A binder for this bacterial mRNA interferase has to reconcile two kinds of chemistry. The site offers valines, leucines and prolines to be covered, but among them lie arginines, glutamates and exposed backbone groups, which give up their water only at a cost. The design examined here is a helical minibinder of 91 residues. Every structure and outcome below comes from computational prediction, and none has been measured.

The target sequence is: MNTPVPKPVRGDVFSARLDPTEGSEQAGTRPVVVVSRDSVNANSPVVVIVPVTDASNVKRTYPSHAFLPKGSGGLKVDSLAKTEQIRAIQVSRFIGYYGRLDSKALASIEEAIRITLALR

The starting binder is: MSEEELRALHRLFPRIVPDVREVFVDGEDYPPGSPEWENLERRLNRFFRGLRKLAAGGSEEVRKEIRYIFEFFMDSLADAAERIERRRRAQ

Structure prediction before any mutation:
């Protein structure tokens, strides 16, 4: 069942096709969290995202991972936002919409980004 | 800051403005999934990968520059997006 793809807003969770990739970048169709500002999101063909993966598929977690419990942003399973995989993608890659993270979940991702990029 | 760190920063910073400009000037005309879009996305993603590498191994001085460059990239996207919005309103 296809969910209509709304205009992206910071904290939105979309399904996106990420192929092709380079190196250790996560590939495939997977959930992503929009982390770019809404001033970008409103009119840009490109947004900045963090890919999400099923937490059960991850053997070791790191401070760069933000935990997203099942149900958060419409996610179907306990998940990890892997901020070391932050990237820019074309908005046309969004295939479906899961929902929007609450402010606490988004803040957790923002903190993990700061750790990943050494912005502290 | 080491010479190696300076060279790495100098490789990342000059690409921000040209690549952001391409997103908004040419990118609307690139078909989704086209070689042109894949190339542009690859360049944008190499920027993020370069920042991560510097962050992982960098000195405190490099970390301050990473913050500036990351913020400059995000500001560049926002400024370009705002310019497009203004043009649409004026039409």
């Amino acid at each position: 069942m296809n969910t209509p793809v709304p205009k992206p807003v910071r904290g939105d969770v979309f399904s996106a096709r990420l192929d092709p990739t380079e190196g250790s970048e996560q590939a495939g169709t997977r959930p992503v969290v929009v982390v770019s500002r809404d001033s970008v999101n409103a009119n840009s063909p490109v947004v900045v995202i963090v890919p999400v993966t099923d937490a059960s598929n991850v053997k070791r977690t790191y401070p760069s991972h933000a935990f997203l419990p099942k149900g958060s942003g419409g996610l179907k399973v306990d998940s990890l936002a892997k901020t070391e995989q932050i990237r820019a993608i074309q908005v046309s890659r969004f295939i479906g919409y899961y929902g929007r993270l609450d402010s606490k979940a988004l803040a957790s991702i923002e903190e993990a980004i700061r750790i990943t990029l050494a912005l502290r | 800051m080491s010479e190696e760190e300076l060279r790495a920063l100098h490789r990342l910073f000059p690409r921000i403005v040209p690549d952001v400009r391409e997103v908004f000037v040419d990118g609307e005309d690139y078909p989704p999934g086209s070689p042109e879009w894949e190339n542009l996305e690859r360049r944008l993603n190499r920027f993020f990968r370069g920042l991560r590498k510097l962050a992982a191994g960098g000195s405190e001085e490099v970390r301050k520059e990473i913050r500036y460059i990351f913020e400059f990239f995000m500001d560049s996207l926002a400024d370009a997006a705002e310019r497009i919005e203004r043009r649409r309103r004026a039409q």

Each mutant carries one swap in the binder and is compared with the best design so far. The first, E60P, replaces a helix 4 glutamate that has no lasting contact with the target. The mutant ranks better, and E60P is carried forward. Proline makes no lasting contact either, so the contacts do not explain the gain.

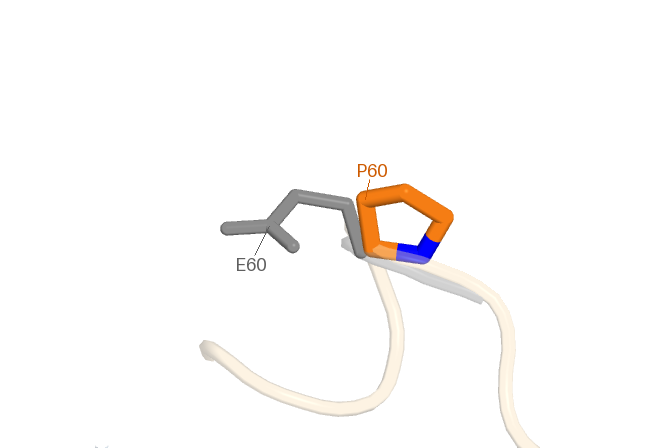
E60P, with the old side chain gray and the new one orange; target residues, blue in these close-ups, are too distant to appear here. Here and below, any dashes link polar atoms that lie close in one sampled model; the text goes by what most predictions agree on, which may be fewer bonds.

R63Y puts tyrosine in place of a helix 4 arginine that rests against the target's A118. Predicted binding is greatly reduced, and the binder can no longer be placed with confidence. A rigid ring may not fit where a flexible chain does, or the positive charge may matter.

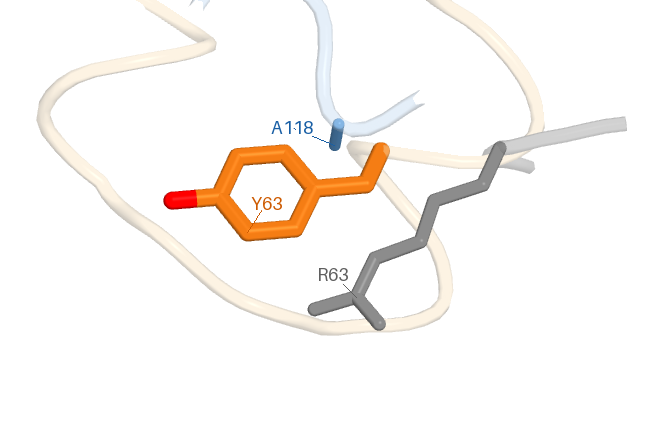
R63Y beside the target's A118.

One turn along, R67L replaces an arginine lying against the target's L119. The modelled interface deteriorates. Leucine meets target R114 instead, and contacts shift far away, with binder V23 and F24 both leaving target P45. The long, polar arginine may help to hold the binder's orientation at the target's C-terminal end.

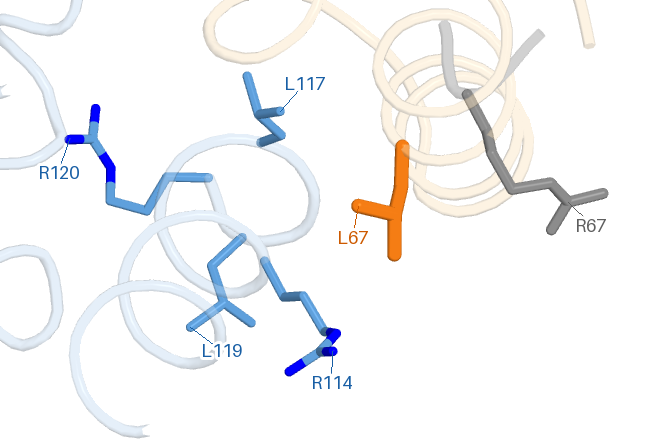
R67L with target residues R114, L117, L119 and R120.

I66A trims the neighbouring isoleucine, which contacts the target's L117. This mutant is predicted to bind worse. Alanine only grazes that leucine, and the salt bridge from binder R46 to target E22 also disappears. The likely cost is poorer coverage of a hydrophobic patch.

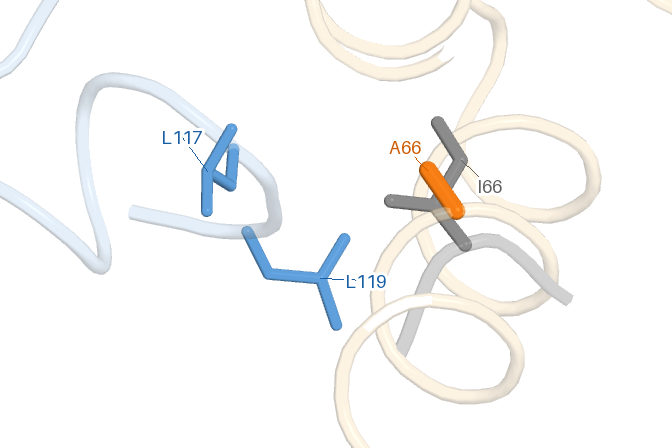
I66A with the target's L117 and L119.

In helix 2, F24N exchanges the ring that covers target S44 and P45 for a small amide. It ranks far worse, with no reliable arrangement of the two proteins. Aromatic faces pair well with proline rings, and asparagine probably cannot supply an equivalent surface.

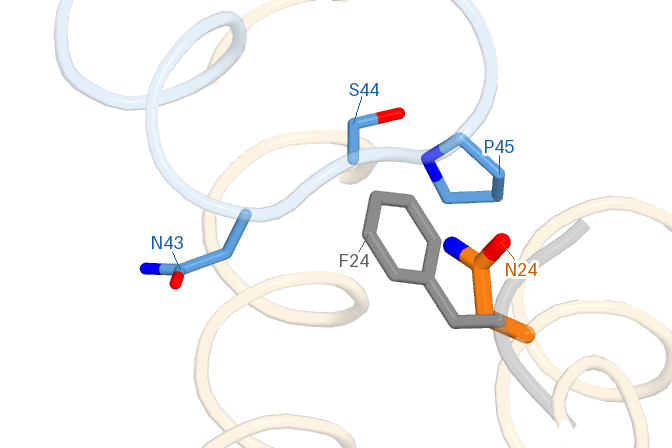
F24N next to target residues N43, S44 and P45.

L77Y enlarges a helix 4 leucine that sits on the target's V40. The swap is predicted to be harmful. Tyrosine keeps that contact and adds hydrogen bonds to target S44 and the backbone of target V46, but binder V23 and F24 lose their hold on target P45. Accommodating the ring seems to cost more at helix 2 than the new bonds return.

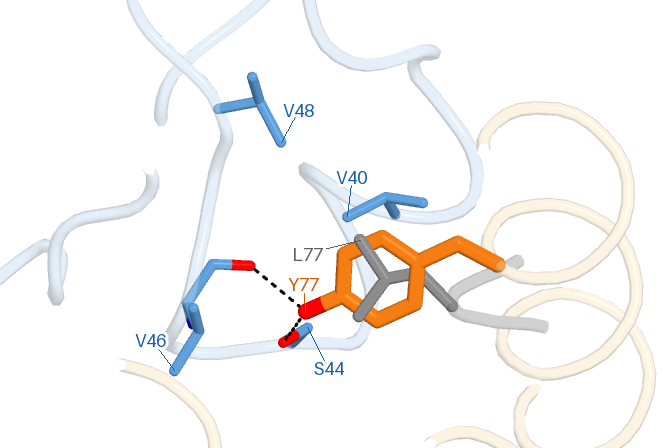
L77Y among the target's V40, S44, V46 and V48.

F48Y adds a hydroxyl to the helix 3 phenylalanine nestled against target V48, I86 and R87. The modelled interface deteriorates sharply, and the binder's position becomes uncertain. A plausible reading is that this spot offers neither room nor a hydrogen-bond partner for the extra oxygen.

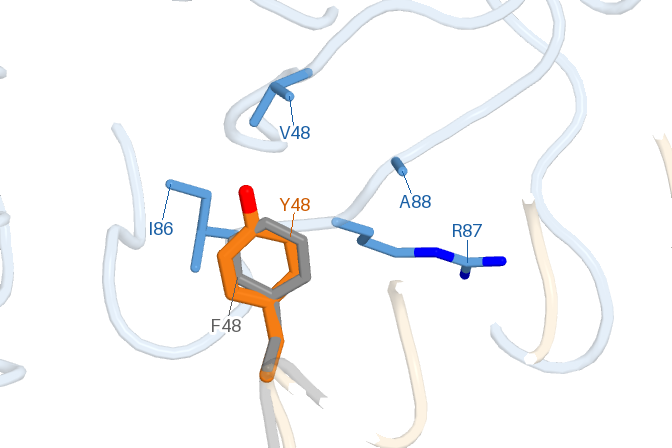
F48Y with target residues V48, I86, R87 and A88.

F48T replaces the same ring, against the same three target residues, with a short, branched side chain. This mutant is predicted to bind much worse, again without a dependable complex. Threonine presumably leaves the space unfilled, and together the two swaps suggest a need for both the size and the nonpolar character of phenylalanine.

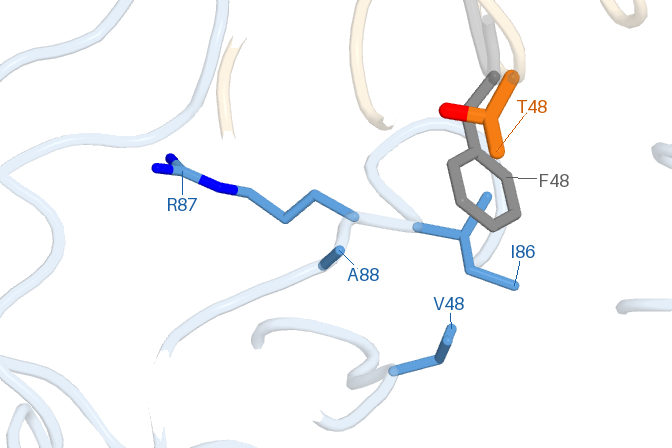
F48T facing the target's V48, I86, R87 and A88.

M74E introduces a charge where a helix 4 methionine touches target S36 and V48. It ranks far worse, and no convincing binding mode emerges. Although glutamate has a similar reach, its carboxylate would probably have to shed water beside a valine that offers nothing in return.

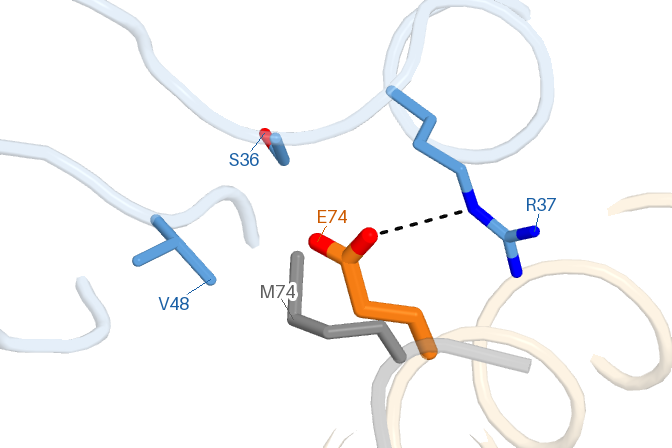
M74E near target residues S36, R37 and V48.

E38A shortens a helix 3 glutamate that leans on the target's P20. Predicted binding is reduced. Alanine only brushes target Q90, binder E41 loses its hydrogen bond to that residue, and binder V23 and F24 part from target P45. The longer side chain may help to seat this end of the helix.

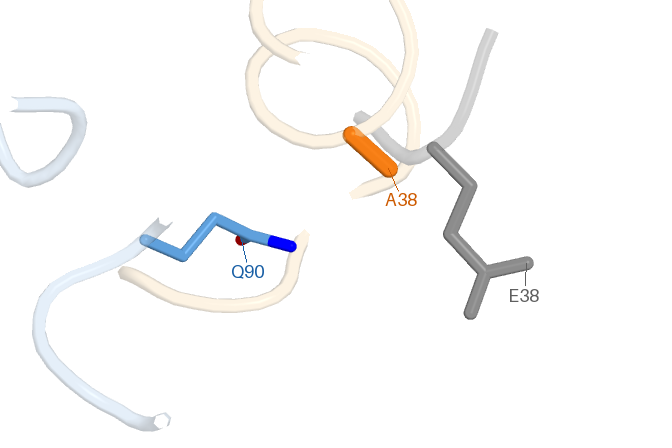
E38A and the target's Q90, with the old binder laid onto the new pose.

V23P alters the helix 2 valine in contact with target P45 and V46. The mutant ranks worse. Proline finds no persistent partner, and other contacts lapse, including that of binder F24 with target P45. Lacking an amide hydrogen and restricting the backbone, proline may distort this helix.

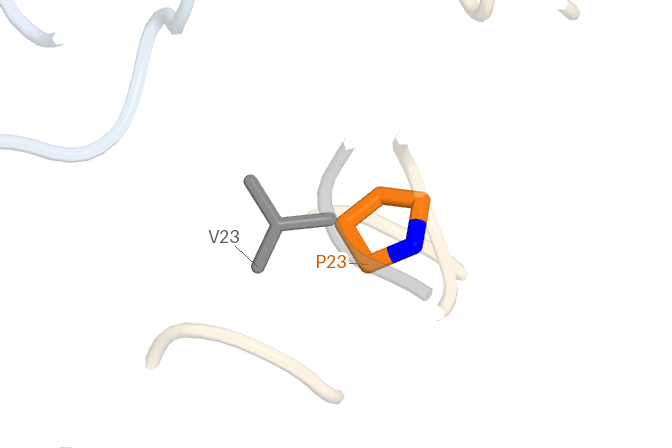
V23P, with the old binder superimposed on the new pose and no target residue near enough to draw.

V23I instead lengthens that valine, on target P45 and V46, by one carbon. The modelled interface improves, and the best design so far becomes E60P+V23I. Isoleucine touches the same two residues and leaves the other contacts as they were. It probably fills the space more fully while keeping valine's branched, nonpolar character.

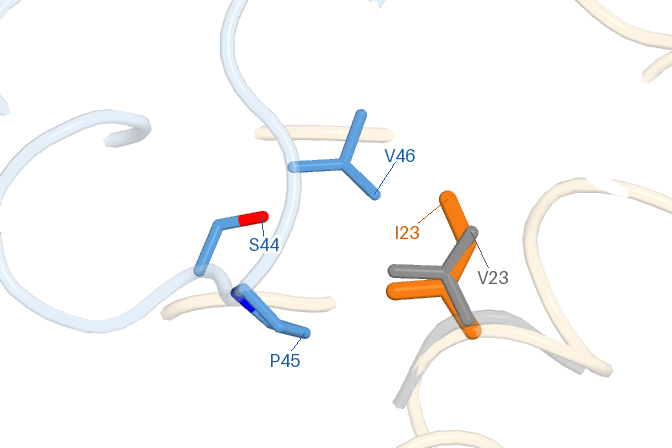
V23I alongside the target's S44, P45 and V46.

R67L is now made on this new background, where the arginine still lies against target L119. Predicted binding is strongly reduced. This time leucine keeps the contact, but binder F70 loses its own with the same residue. The two backgrounds rearrange differently, yet both suggest that leucine cannot stand in for arginine's reach or polarity.

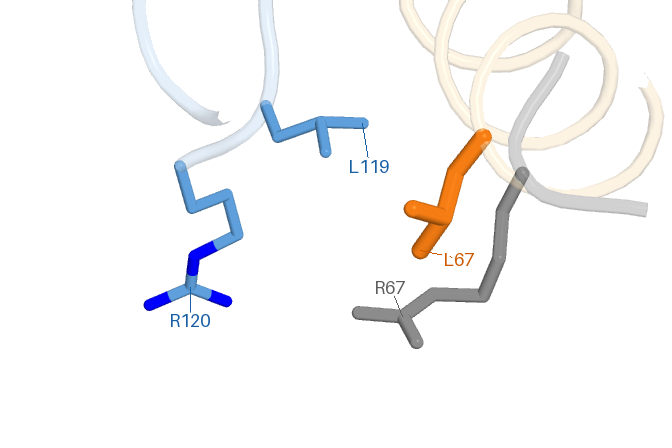
R67L with the target's L119 and R120.

A78F places a large ring where a helix 4 alanine meets the target's S39. The swap is predicted to be very harmful, leaving no trustworthy placement of the binder. The helix probably runs too close to the target here to admit so much bulk.

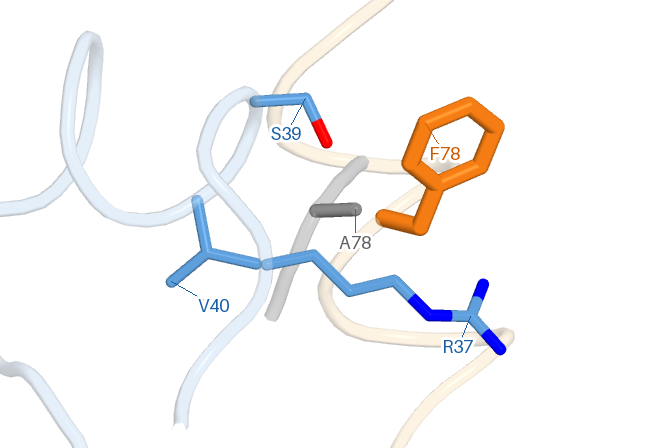
A78F opposite target residues R37, S39 and V40.

E38D keeps the charge of the glutamate on target P20 but removes one methylene. This mutant is predicted to bind worse. Aspartate forms a hydrogen bond with target Q90 and a salt bridge with target R93, giving up the proline. Since alanine also loses that contact, reach appears to count for more here than charge alone.

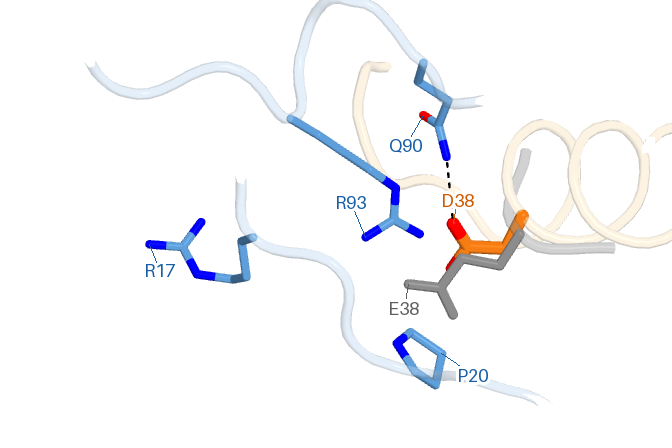
E38D with the target's R17, P20, Q90 and R93.

A78T modestly enlarges the alanine that touches target S39. Predicted binding is essentially unchanged, and the swap is not kept. Threonine forms a hydrogen bond with target R37, while binder R67 slips off target L119. The position seems to accept a small addition, though not a whole ring.

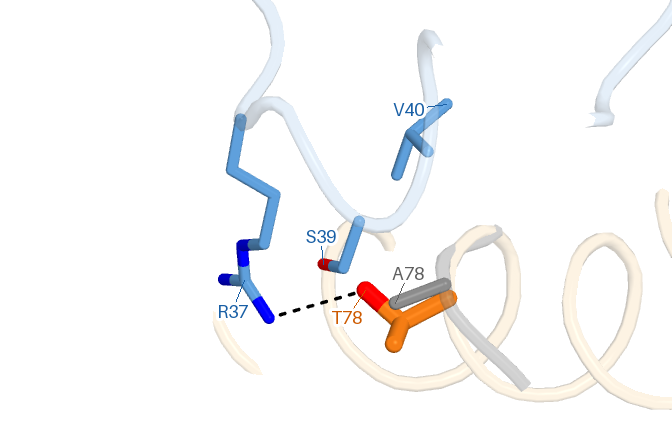
A78T beside the target's R37, S39 and V40.

N45D converts a helix 3 asparagine that lies against target R87 and forms a hydrogen bond with the backbone of target A88. The mutant ranks far worse. Aspartate gains a salt bridge to that arginine and touches target T21, but the backbone bond is gone, as are contacts from other binder residues to target P20, E22 and Q90. An amide can donate a hydrogen bond whereas a carboxylate cannot, which may be the decisive difference.

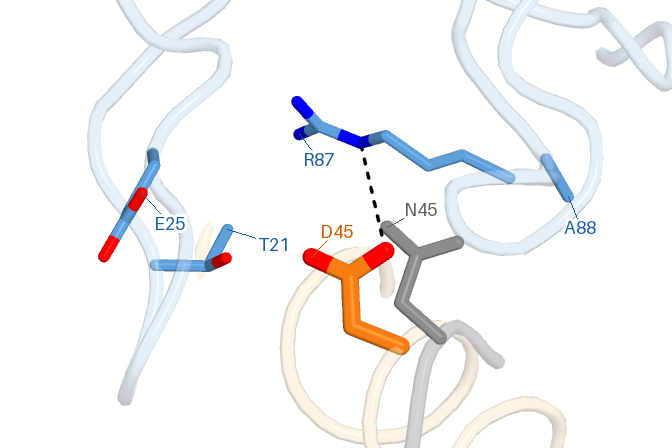
N45D among target residues T21, E25, R87 and A88.

L51Q puts a polar side chain in place of a helix 3 leucine that only skims the target's L117. The modelled interface deteriorates severely, and the complex is no longer well defined. So light a contact hardly explains this, and the leucine may also support the binder's own core.

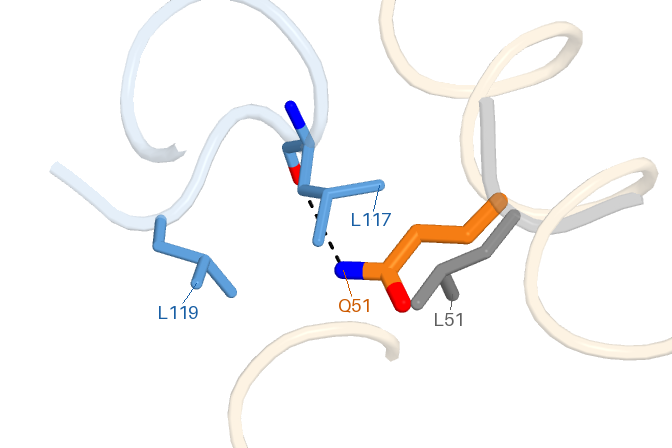
L51Q with the target's L117 and L119.

F70Y adds a hydroxyl to the helix 4 ring that covers target L117 and L119. Predicted binding is improved, and the swap is kept. Tyrosine retains both leucines and shows no new hydrogen bond to the target. Elsewhere, binder F24 and L44 gain target V46, binder N45 replaces L44 against target A88, and binder I23 leaves target P45 and V46. The benefit may come from this resettling, although the contacts do not single out a cause.

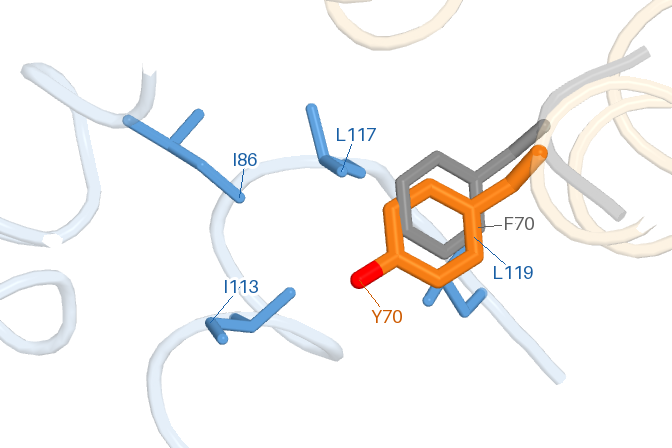
F70Y with target residues I86, I113, L117 and L119.

The best design overall is E60P+V23I+F70Y, which ranks far better than the start and has a confidently predicted interface. Its sequence is: MSEEELRALHRLFPRIVPDVREIFVDGEDYPPGSPEWENLERRLNRFFRGLRKLAAGGSPEVRKEIRYIYEFFMDSLADAAERIERRRRAQ

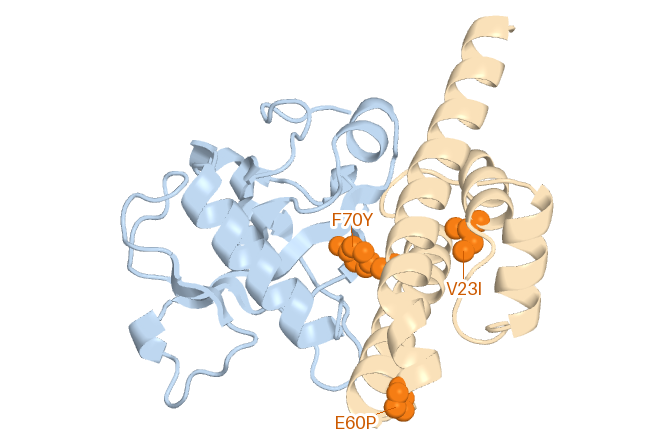
The final complex, with the target pale blue, the binder pale orange and the side chains that differ from the start as orange spheres.

Against this target, the predictions favor a binder that covers three nonpolar areas with closely fitted side chains. At the target's V48, they favor phenylalanine at binder position 48 and an uncharged chain such as methionine at 74. Over the target's P45 and V46, they favor an aromatic ring at binder position 24, accompanied by the untested W37. Isoleucine is preferred at binder position 23, although its direct contacts do not persist in the final model. Around the target's L117 and L119, the preferred binder residues are leucine at 51, isoleucine at 66 and tyrosine at 70, with arginines retained at 63 and 67.

Among the polar positions, the predictions favor an amide at binder position 45, bonded to the backbone of target A88, and a full-length glutamate at 38, reaching target P20. The final model also pairs binder E41 with target R93, binder R42 and R49 with target E22, and binder E71 and D75 with target R37, though no swap tests these salt bridges directly.

The binder changes predicted to be worth avoiding are polar replacements at 24, 48, 51 and 74, large rings at 63, 77 and 78, a shortened side chain at 38 or 66, and proline at 23. Context matters throughout, since the hydroxyl that is disfavored at 48 is favored at 70. A new hydrogen bond or salt bridge is not enough by itself: L77Y, E38D, A78T and N45D each make one while giving up an existing contact, and none is predicted to bind better.